The binder covers a mostly helical surface of disulfide bond formation protein DsbA from Streptomyces, where exposed hydrophobic side chains lie among charged ones. It is a 69-residue minibinder that rests two helices on this patch. All structures and binding effects described here come from computation, not from measurement.

Target sequence, possibly one domain of the protein: MNASAAPGPTGPARPVLDVWCDLQCSDCATALTDVRALRERYGDRLEIRLRHFPLAKHKHAYAAAQAAEEAAGQGQGWPYAEAVLARAEELGKGGEKVLLDVAGKLGLDAEEIDTALIDGRHLLAVDADEAEGKAIGVTGTPTYVIGGERLDGGKSQEGLRARIEEITDRLLAGDGSTAG

Starting binder: MSRRERRLRLSLERYAEVLERQGASFDAPPEAREAYEEALEAYQRYMSQQGYEVTEEMMKEAERERRRR

Predicted starting complex, target first:
Amino acid sequence: MNASAAPGPTGPARPVLDVWCDLQCSDCATALTDVRALRERYGDRLEIRLRHFPLAKHKHAYAAAQAAEEAAGQGQGWPYAEAVLARAEELGKGGEKVLLDVAGKLGLDAEEIDTALIDGRHLLAVDADEAEGKAIGVTGTPTYVIGGERLDGGKSQEGLRARIEEITDRLLAGDGSTAG
Amino acid sequence: MSRRERRLRLSLERYAEVLERQGASFDAPPEAREAYEEALEAYQRYMSQQGYEVTEEMMKEAERERRRR
């Protein structure tokens, strides 16, 4: 249907990059360089969404995902997730204390984050992300999805940002309908 | 009692409230049963990662205590 966008100066629907992450995963911490570069290049023209995929082997990843959901509700989802990833080794050792310290340093309501970890209000949202990730073939983190294409970003990041940029540029130009 | 035990009781009480807000309960009608079971399993899995064993009976009791007020 070619009526998906408003006429005039509004462009096509904004492309979405889903980034499937485990917040205790060092490979996801490494991926932040590319996420930041993409954010800088595209600004509001590309939506970058954090999708939770806490790996069973990471004792505190599930709690970190919930804390990030609460932080997102306070308007700072990505800043919180990035700060937690920057301290992923520390998170593995210190657990929830690290999650609350990150919240405090960002000026978030750390008491509400602690409450959210106690009452489990975000458990189902995290589980829904994990289930969707499994359904589309995510087996490790980070994994990127954009334009219907899944890109595995494990330890090898070479060429990955360039591919994401290629897909993003195609979507922004409307080439999804094949312009030549 | 211990700090861990107090945290467990608080967690159960608060999750019972979360379930109630979502229309899930141990006595949910058949059409809502699967949603309740998923919510309970998610909670049990999370609490196990935190070092707590949560049984369905413990959650049912927390839900009943909320109703008694």

The binder's first helix runs along target Ile118, Asp119 and Gly120, while its second reaches target Tyr62, Leu123, Leu124 and Asp127. Each design is built on the current lead and compared with it, beginning with the starting binder. Mutations always refer to the binder.

Should R45H go into the affinity-maturation round? Binder Arg45, in the second helix, forms a salt bridge with target Asp127.

Result: No; it is predicted to undermine binding. The variant cannot be placed confidently on the target. Histidine is shorter and mostly uncharged, so it probably cannot maintain the salt bridge.

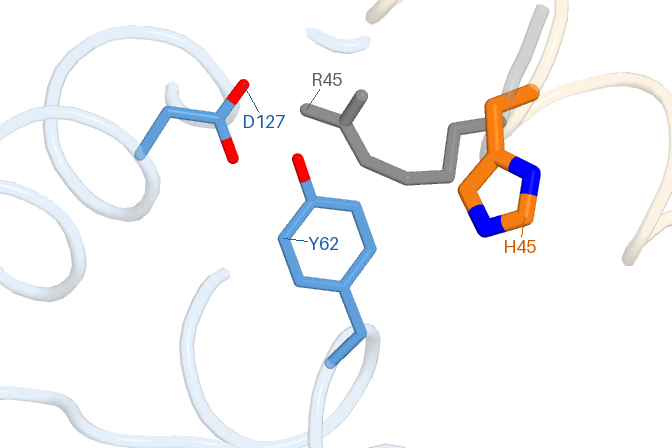
R45H beside target Tyr62 and Asp127, with the old side chain gray, the new one orange and target residues blue. Only one of the repeated predictions is pictured each time, with dashes for its possible hydrogen bonds; some don't hold up in repeat predictions, and the text doesn't count them.

True or false: Q49E would cost the binder some of its predicted binding. Binder Gln49, in the second helix, grazes target Tyr62.

Result: True, the prediction is for a loss, and no reliable bound arrangement emerges. Glutamate keeps glutamine's shape, so the added charge is the likely problem.

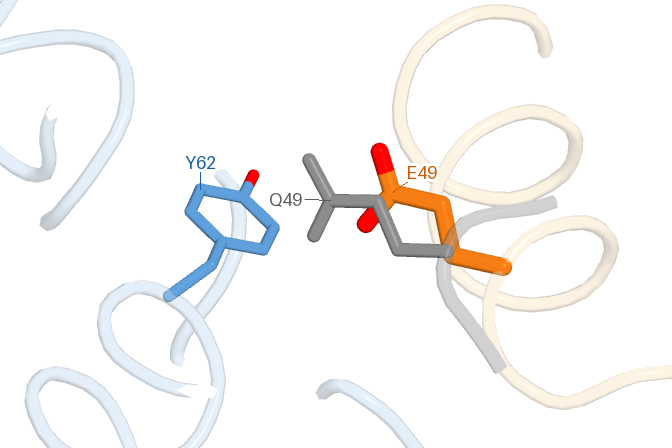
Q49E beside target Tyr62.

Can you tell whether Y43F damages the interface? Binder Tyr43, in the second helix, lies against target Leu123.

Result: No, the model favors it by a large margin, and it becomes the current lead. Phe43 keeps the Leu123 contact, while binder Arg45 gains a contact with target Tyr62 and a salt bridge to Glu130. Removing the hydroxyl may suit the hydrophobic leucine and let the helix settle more closely.

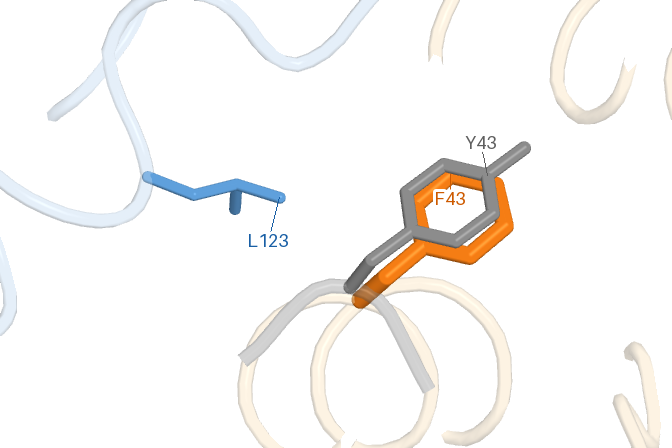
Y43F beside target Leu123.

Should Q49R be taken forward? In the current lead, binder Gln49 rests against target Tyr62.

Result: No; predicted binding drops steeply, and the binder's placement becomes uncertain. Both charges have now fared poorly here, suggesting that this spot beside the aromatic ring prefers a neutral side chain.

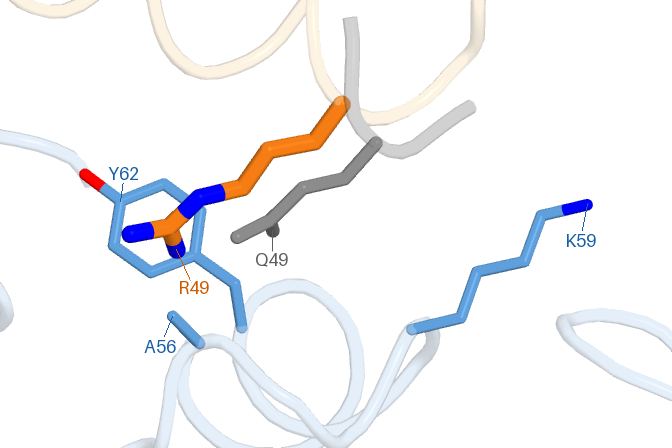
Q49R with target Ala56, Lys59 and Tyr62.

True or false: Y46D would weaken modelled binding. Binder Tyr46, in the second helix, contacts target Tyr62, Ala63, Gln66, Leu117 and Leu123, and hydrogen-bonds to Glu96 and the Leu117 backbone.

Result: True, the computed loss is large, with no dependable model of the complex. Aspartate is probably too short to fill the ring's space or reach its partners, and it brings negative charge toward target Glu96.

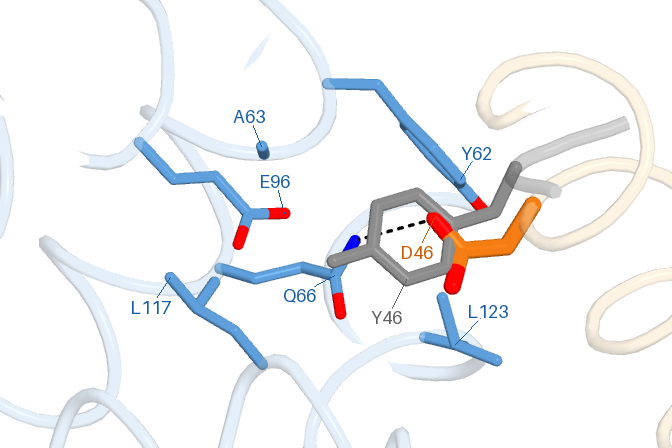
Y46D among target Tyr62, Ala63, Gln66, Glu96, Leu117 and Leu123.

Would you expect S11D to harm the interface? Binder Ser11, in the first helix, hydrogen-bonds to the backbone of target Ile118.

Result: Yes, predicted binding suffers badly, and the binder finds no convincing position. Serine probably donates its hydrogen bond to a backbone carbonyl, which a charged aspartate cannot do.

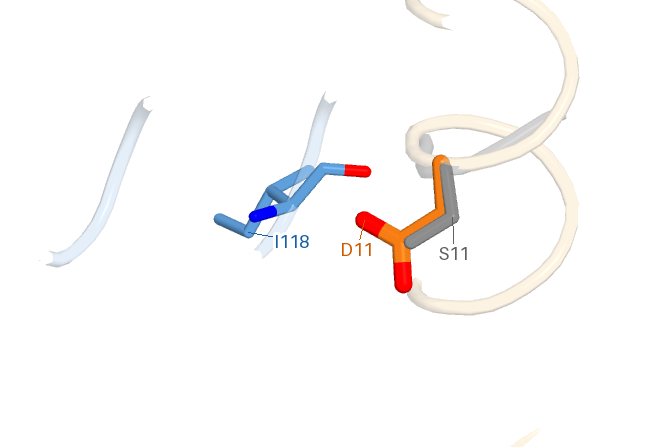
S11D beside target Ile118, with the variant laid onto the earlier design's pose.

Does S11A belong in the maturation round? It removes the binder hydroxyl that bonds to the target's Ile118 backbone.

Result: No; it is expected to weaken binding greatly, and the bound arrangement is again unresolved. Alanine adds neither bulk nor charge, which points to the hydrogen bond itself as important.

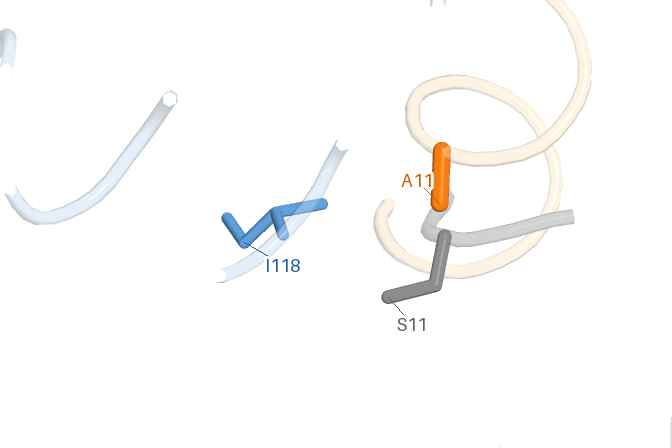
S11A beside target Ile118.

True or false: S11Y with Y15F would reduce predicted binding. Binder Ser11 bonds to the target's Ile118 backbone, and Tyr15, a helical turn away, lies against target Gly120 and Leu123.

Result: True, the pair is predicted to do far worse and yields no trustworthy placement. Tyrosine's hydroxyl probably sits too far out to replace serine's, but this design cannot separate the two mutations.

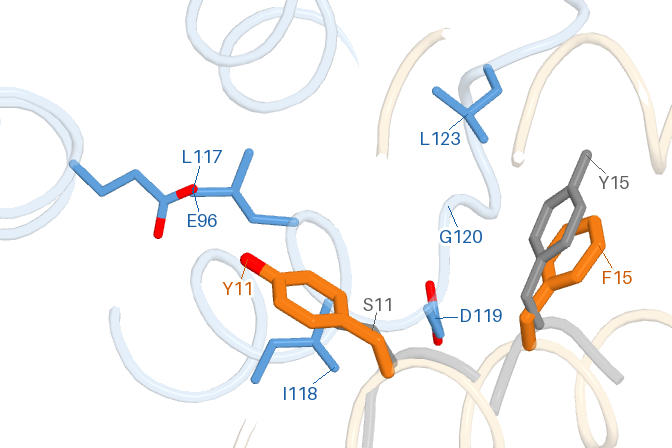
S11Y and Y15F with target Glu96, Leu117, Ile118, Asp119, Gly120 and Leu123.

Can you say whether E38L with E53T damages the interface? Binder Glu38, in the second helix, brushes target Leu124, while Glu53, in a loop, makes no lasting target contact.

Result: No, predicted binding benefits, and both mutations enter the current lead. Leu38 still only brushes Leu124, and Thr53 makes no consistent contact, so the contacts do not explain the gain. Shedding two negative charges near an acidic surface may help, but neither mutation can be credited alone.

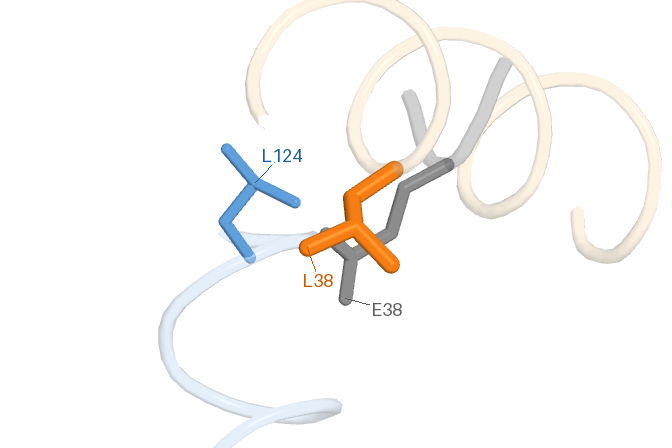
E38L beside target Leu124.

Should E13R and Q50E go forward together? Binder Glu13, in the first helix, has no regular target partner, and Gln50, in the second, lightly touches target Glu96.

Result: No; together they sharply reduce computed binding. Arg13 also has no regular partner, while Glu50 sits close to the like charge of Glu96. Repulsion is a plausible cause, although this pair does not isolate it.

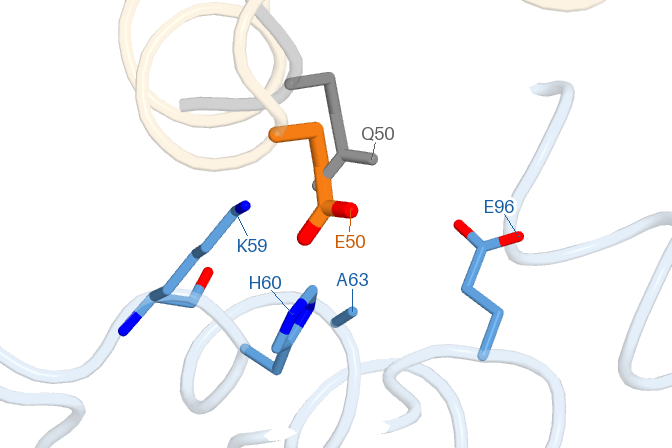
Q50E with target Lys59, His60, Ala63 and Glu96.

True or false: A35L would cost some modelled binding. Binder Ala35, in the second helix, makes no persistent contact with the target.

Result: False; it gains predicted binding and joins the current lead. Leu35 just reaches target Leu124. The longer side chain may extend hydrophobic cover at the edge of the interface, though the contact is light.

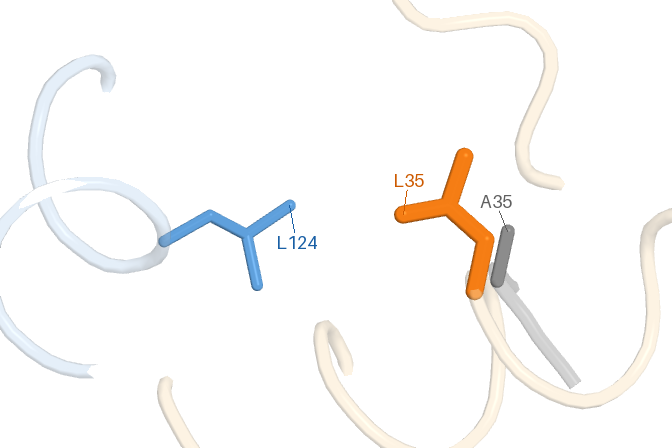
A35L beside target Leu124.

Would Q50E on its own damage the interface? Binder Gln50 still grazes target Glu96.

Result: Yes, predicted binding falls a long way. Glu50 again lies near Glu96, and with nothing else changed, repulsion between the carboxylates is the likeliest explanation. It could also account for the earlier loss with E13R.

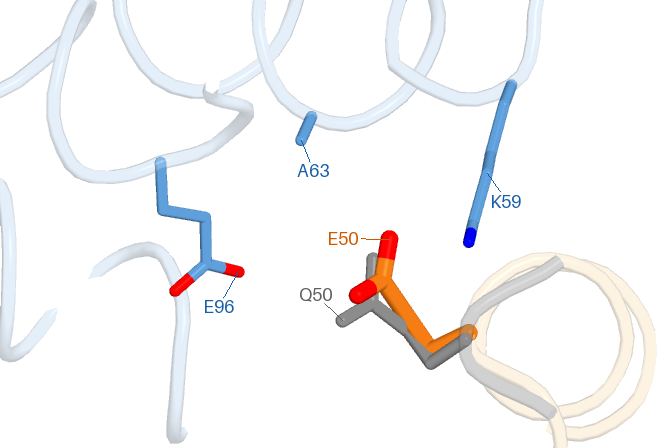
Q50E with target Lys59, Ala63 and Glu96.

Should Y15F, by itself, enter the maturation round? Binder Tyr15 sits against target Gly120 and Leu123.

Result: No; it is predicted to lower binding. Phe15 keeps Gly120 but loses Leu123, so the hydroxyl may supply reach or help orient the ring. The substitution favored at binder position 43 thus has the opposite effect here.

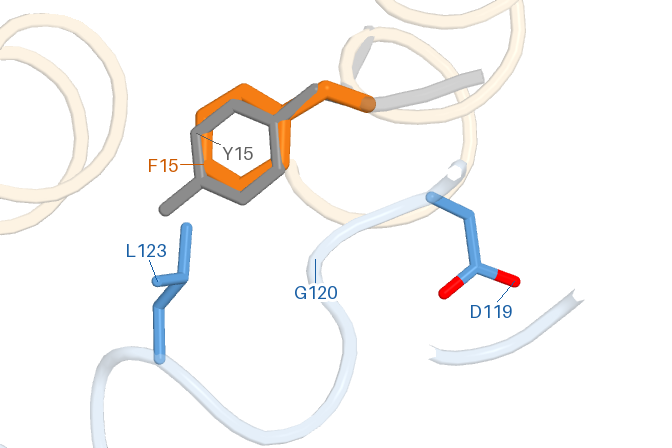
Y15F with target Asp119, Gly120 and Leu123.

True or false: Q22A with Q50E would lose predicted binding. Binder Gln22, in the first helix, skims target Arg121 and Leu124, while Gln50 skims Glu96.

Result: True, and the modelled loss is large. Ala22 has no steady partner, binder Val18 loses its contact with target Asp119, and Glu50 again approaches Glu96. Q50E alone causes a large loss, so the share due to Q22A is unclear.

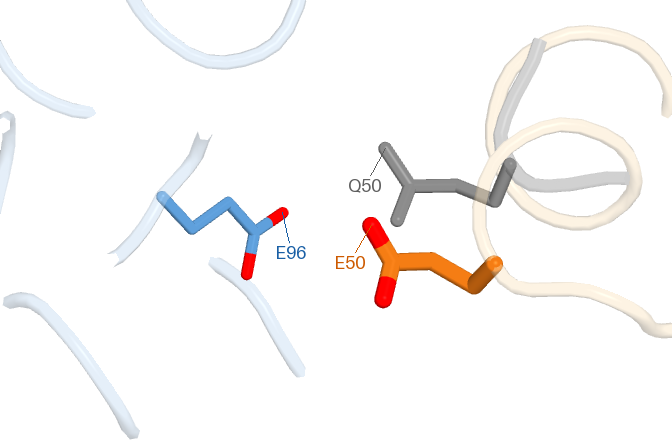
Q50E beside target Glu96.

Can you judge whether V18L with Q50E harms the interface? Binder Val18, in the first helix, nestles against target Asp119 and Arg121, and Gln50 sits at the edge of Glu96.

Result: Yes, binding is expected to suffer, though less than with Q50E alone. Leu18 only grazes target Asp119, Gly120 and Arg121. Glu50 remains near Glu96 but now hydrogen-bonds to target His60, which may offset some repulsion. The effect of V18L by itself is unknown.

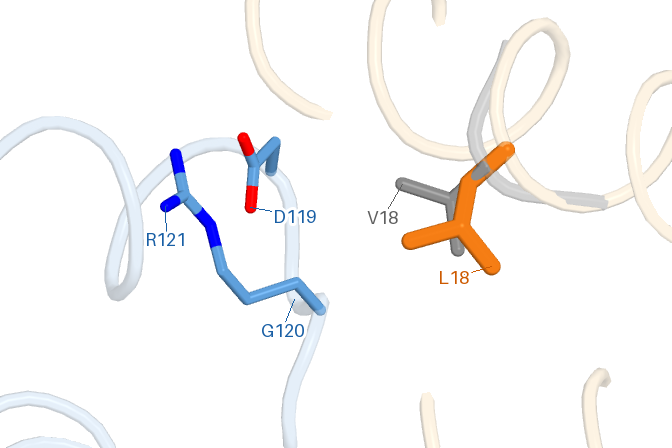
V18L with target Asp119, Gly120 and Arg121.

Should R45E and Y46R be adopted together? Binder Arg45 contacts target Tyr62 and forms salt bridges with Asp127 and Glu130. Binder Tyr46 lies among target Tyr62, Ala63, Gln66 and Leu123, hydrogen-bonding to Glu96 and the Leu117 backbone.

Result: No; predicted binding is far weaker, and the complex cannot be modelled with confidence. Glu45 would face two acidic residues, and a flexible, charged Arg46 probably substitutes poorly for the ring. Either could be responsible.

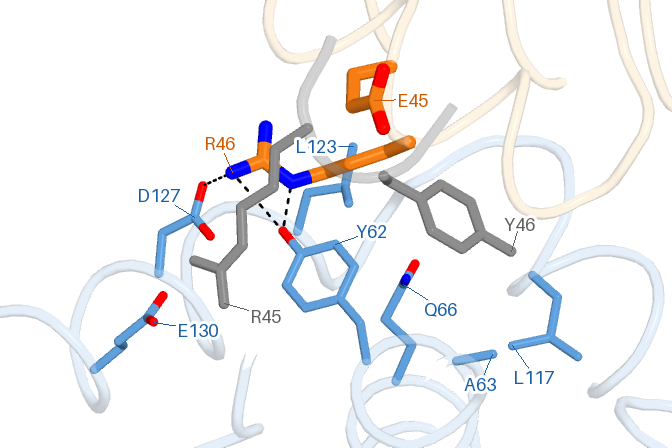
R45E and Y46R with target Tyr62, Ala63, Gln66, Leu117, Leu123, Asp127 and Glu130.

The best design overall carries A35L, E38L, Y43F and E53T. It is predicted to bind far better than the starting binder, with a confidently modelled interface.

Final binder: MSRRERRLRLSLERYAEVLERQGASFDAPPEARELYELALEAFQRYMSQQGYTVTEEMMKEAERERRRR

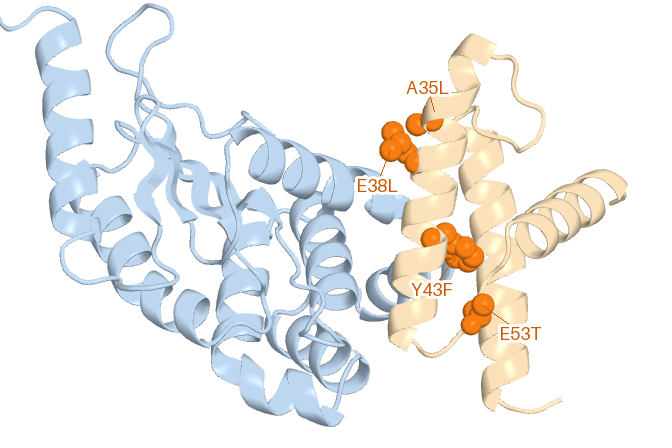
The whole final complex, with the target pale blue, the binder pale orange and side chains that differ from the start as orange spheres.

What, then, does this target want? On the binder's second helix, the predictions favor tyrosine at 46, where the ring fits among several target residues and the hydroxyl can hydrogen-bond. They favor arginine at 45, facing target Asp127 and Glu130, phenylalanine at 43 against Leu123, and leucine at 35 near Leu124. Leu38 and Thr53 are supported only as a pair.

On the first helix, they favor serine at 11 for its bond to the target's Ile118 backbone, and tyrosine at 15 over Gly120 and Leu123. Binder Arg7, Leu10, Arg14 and Val18 complete that face, although none is tested alone.

The predictions argue against either charge at binder position 49, an acid at 50 beside target Glu96, and replacing Ser11, Arg45 or Tyr46 with any of the side chains tried. They favor hydrophobic cover for the target's exposed leucines, with the polar groups that reach its backbone and acidic residues kept in place.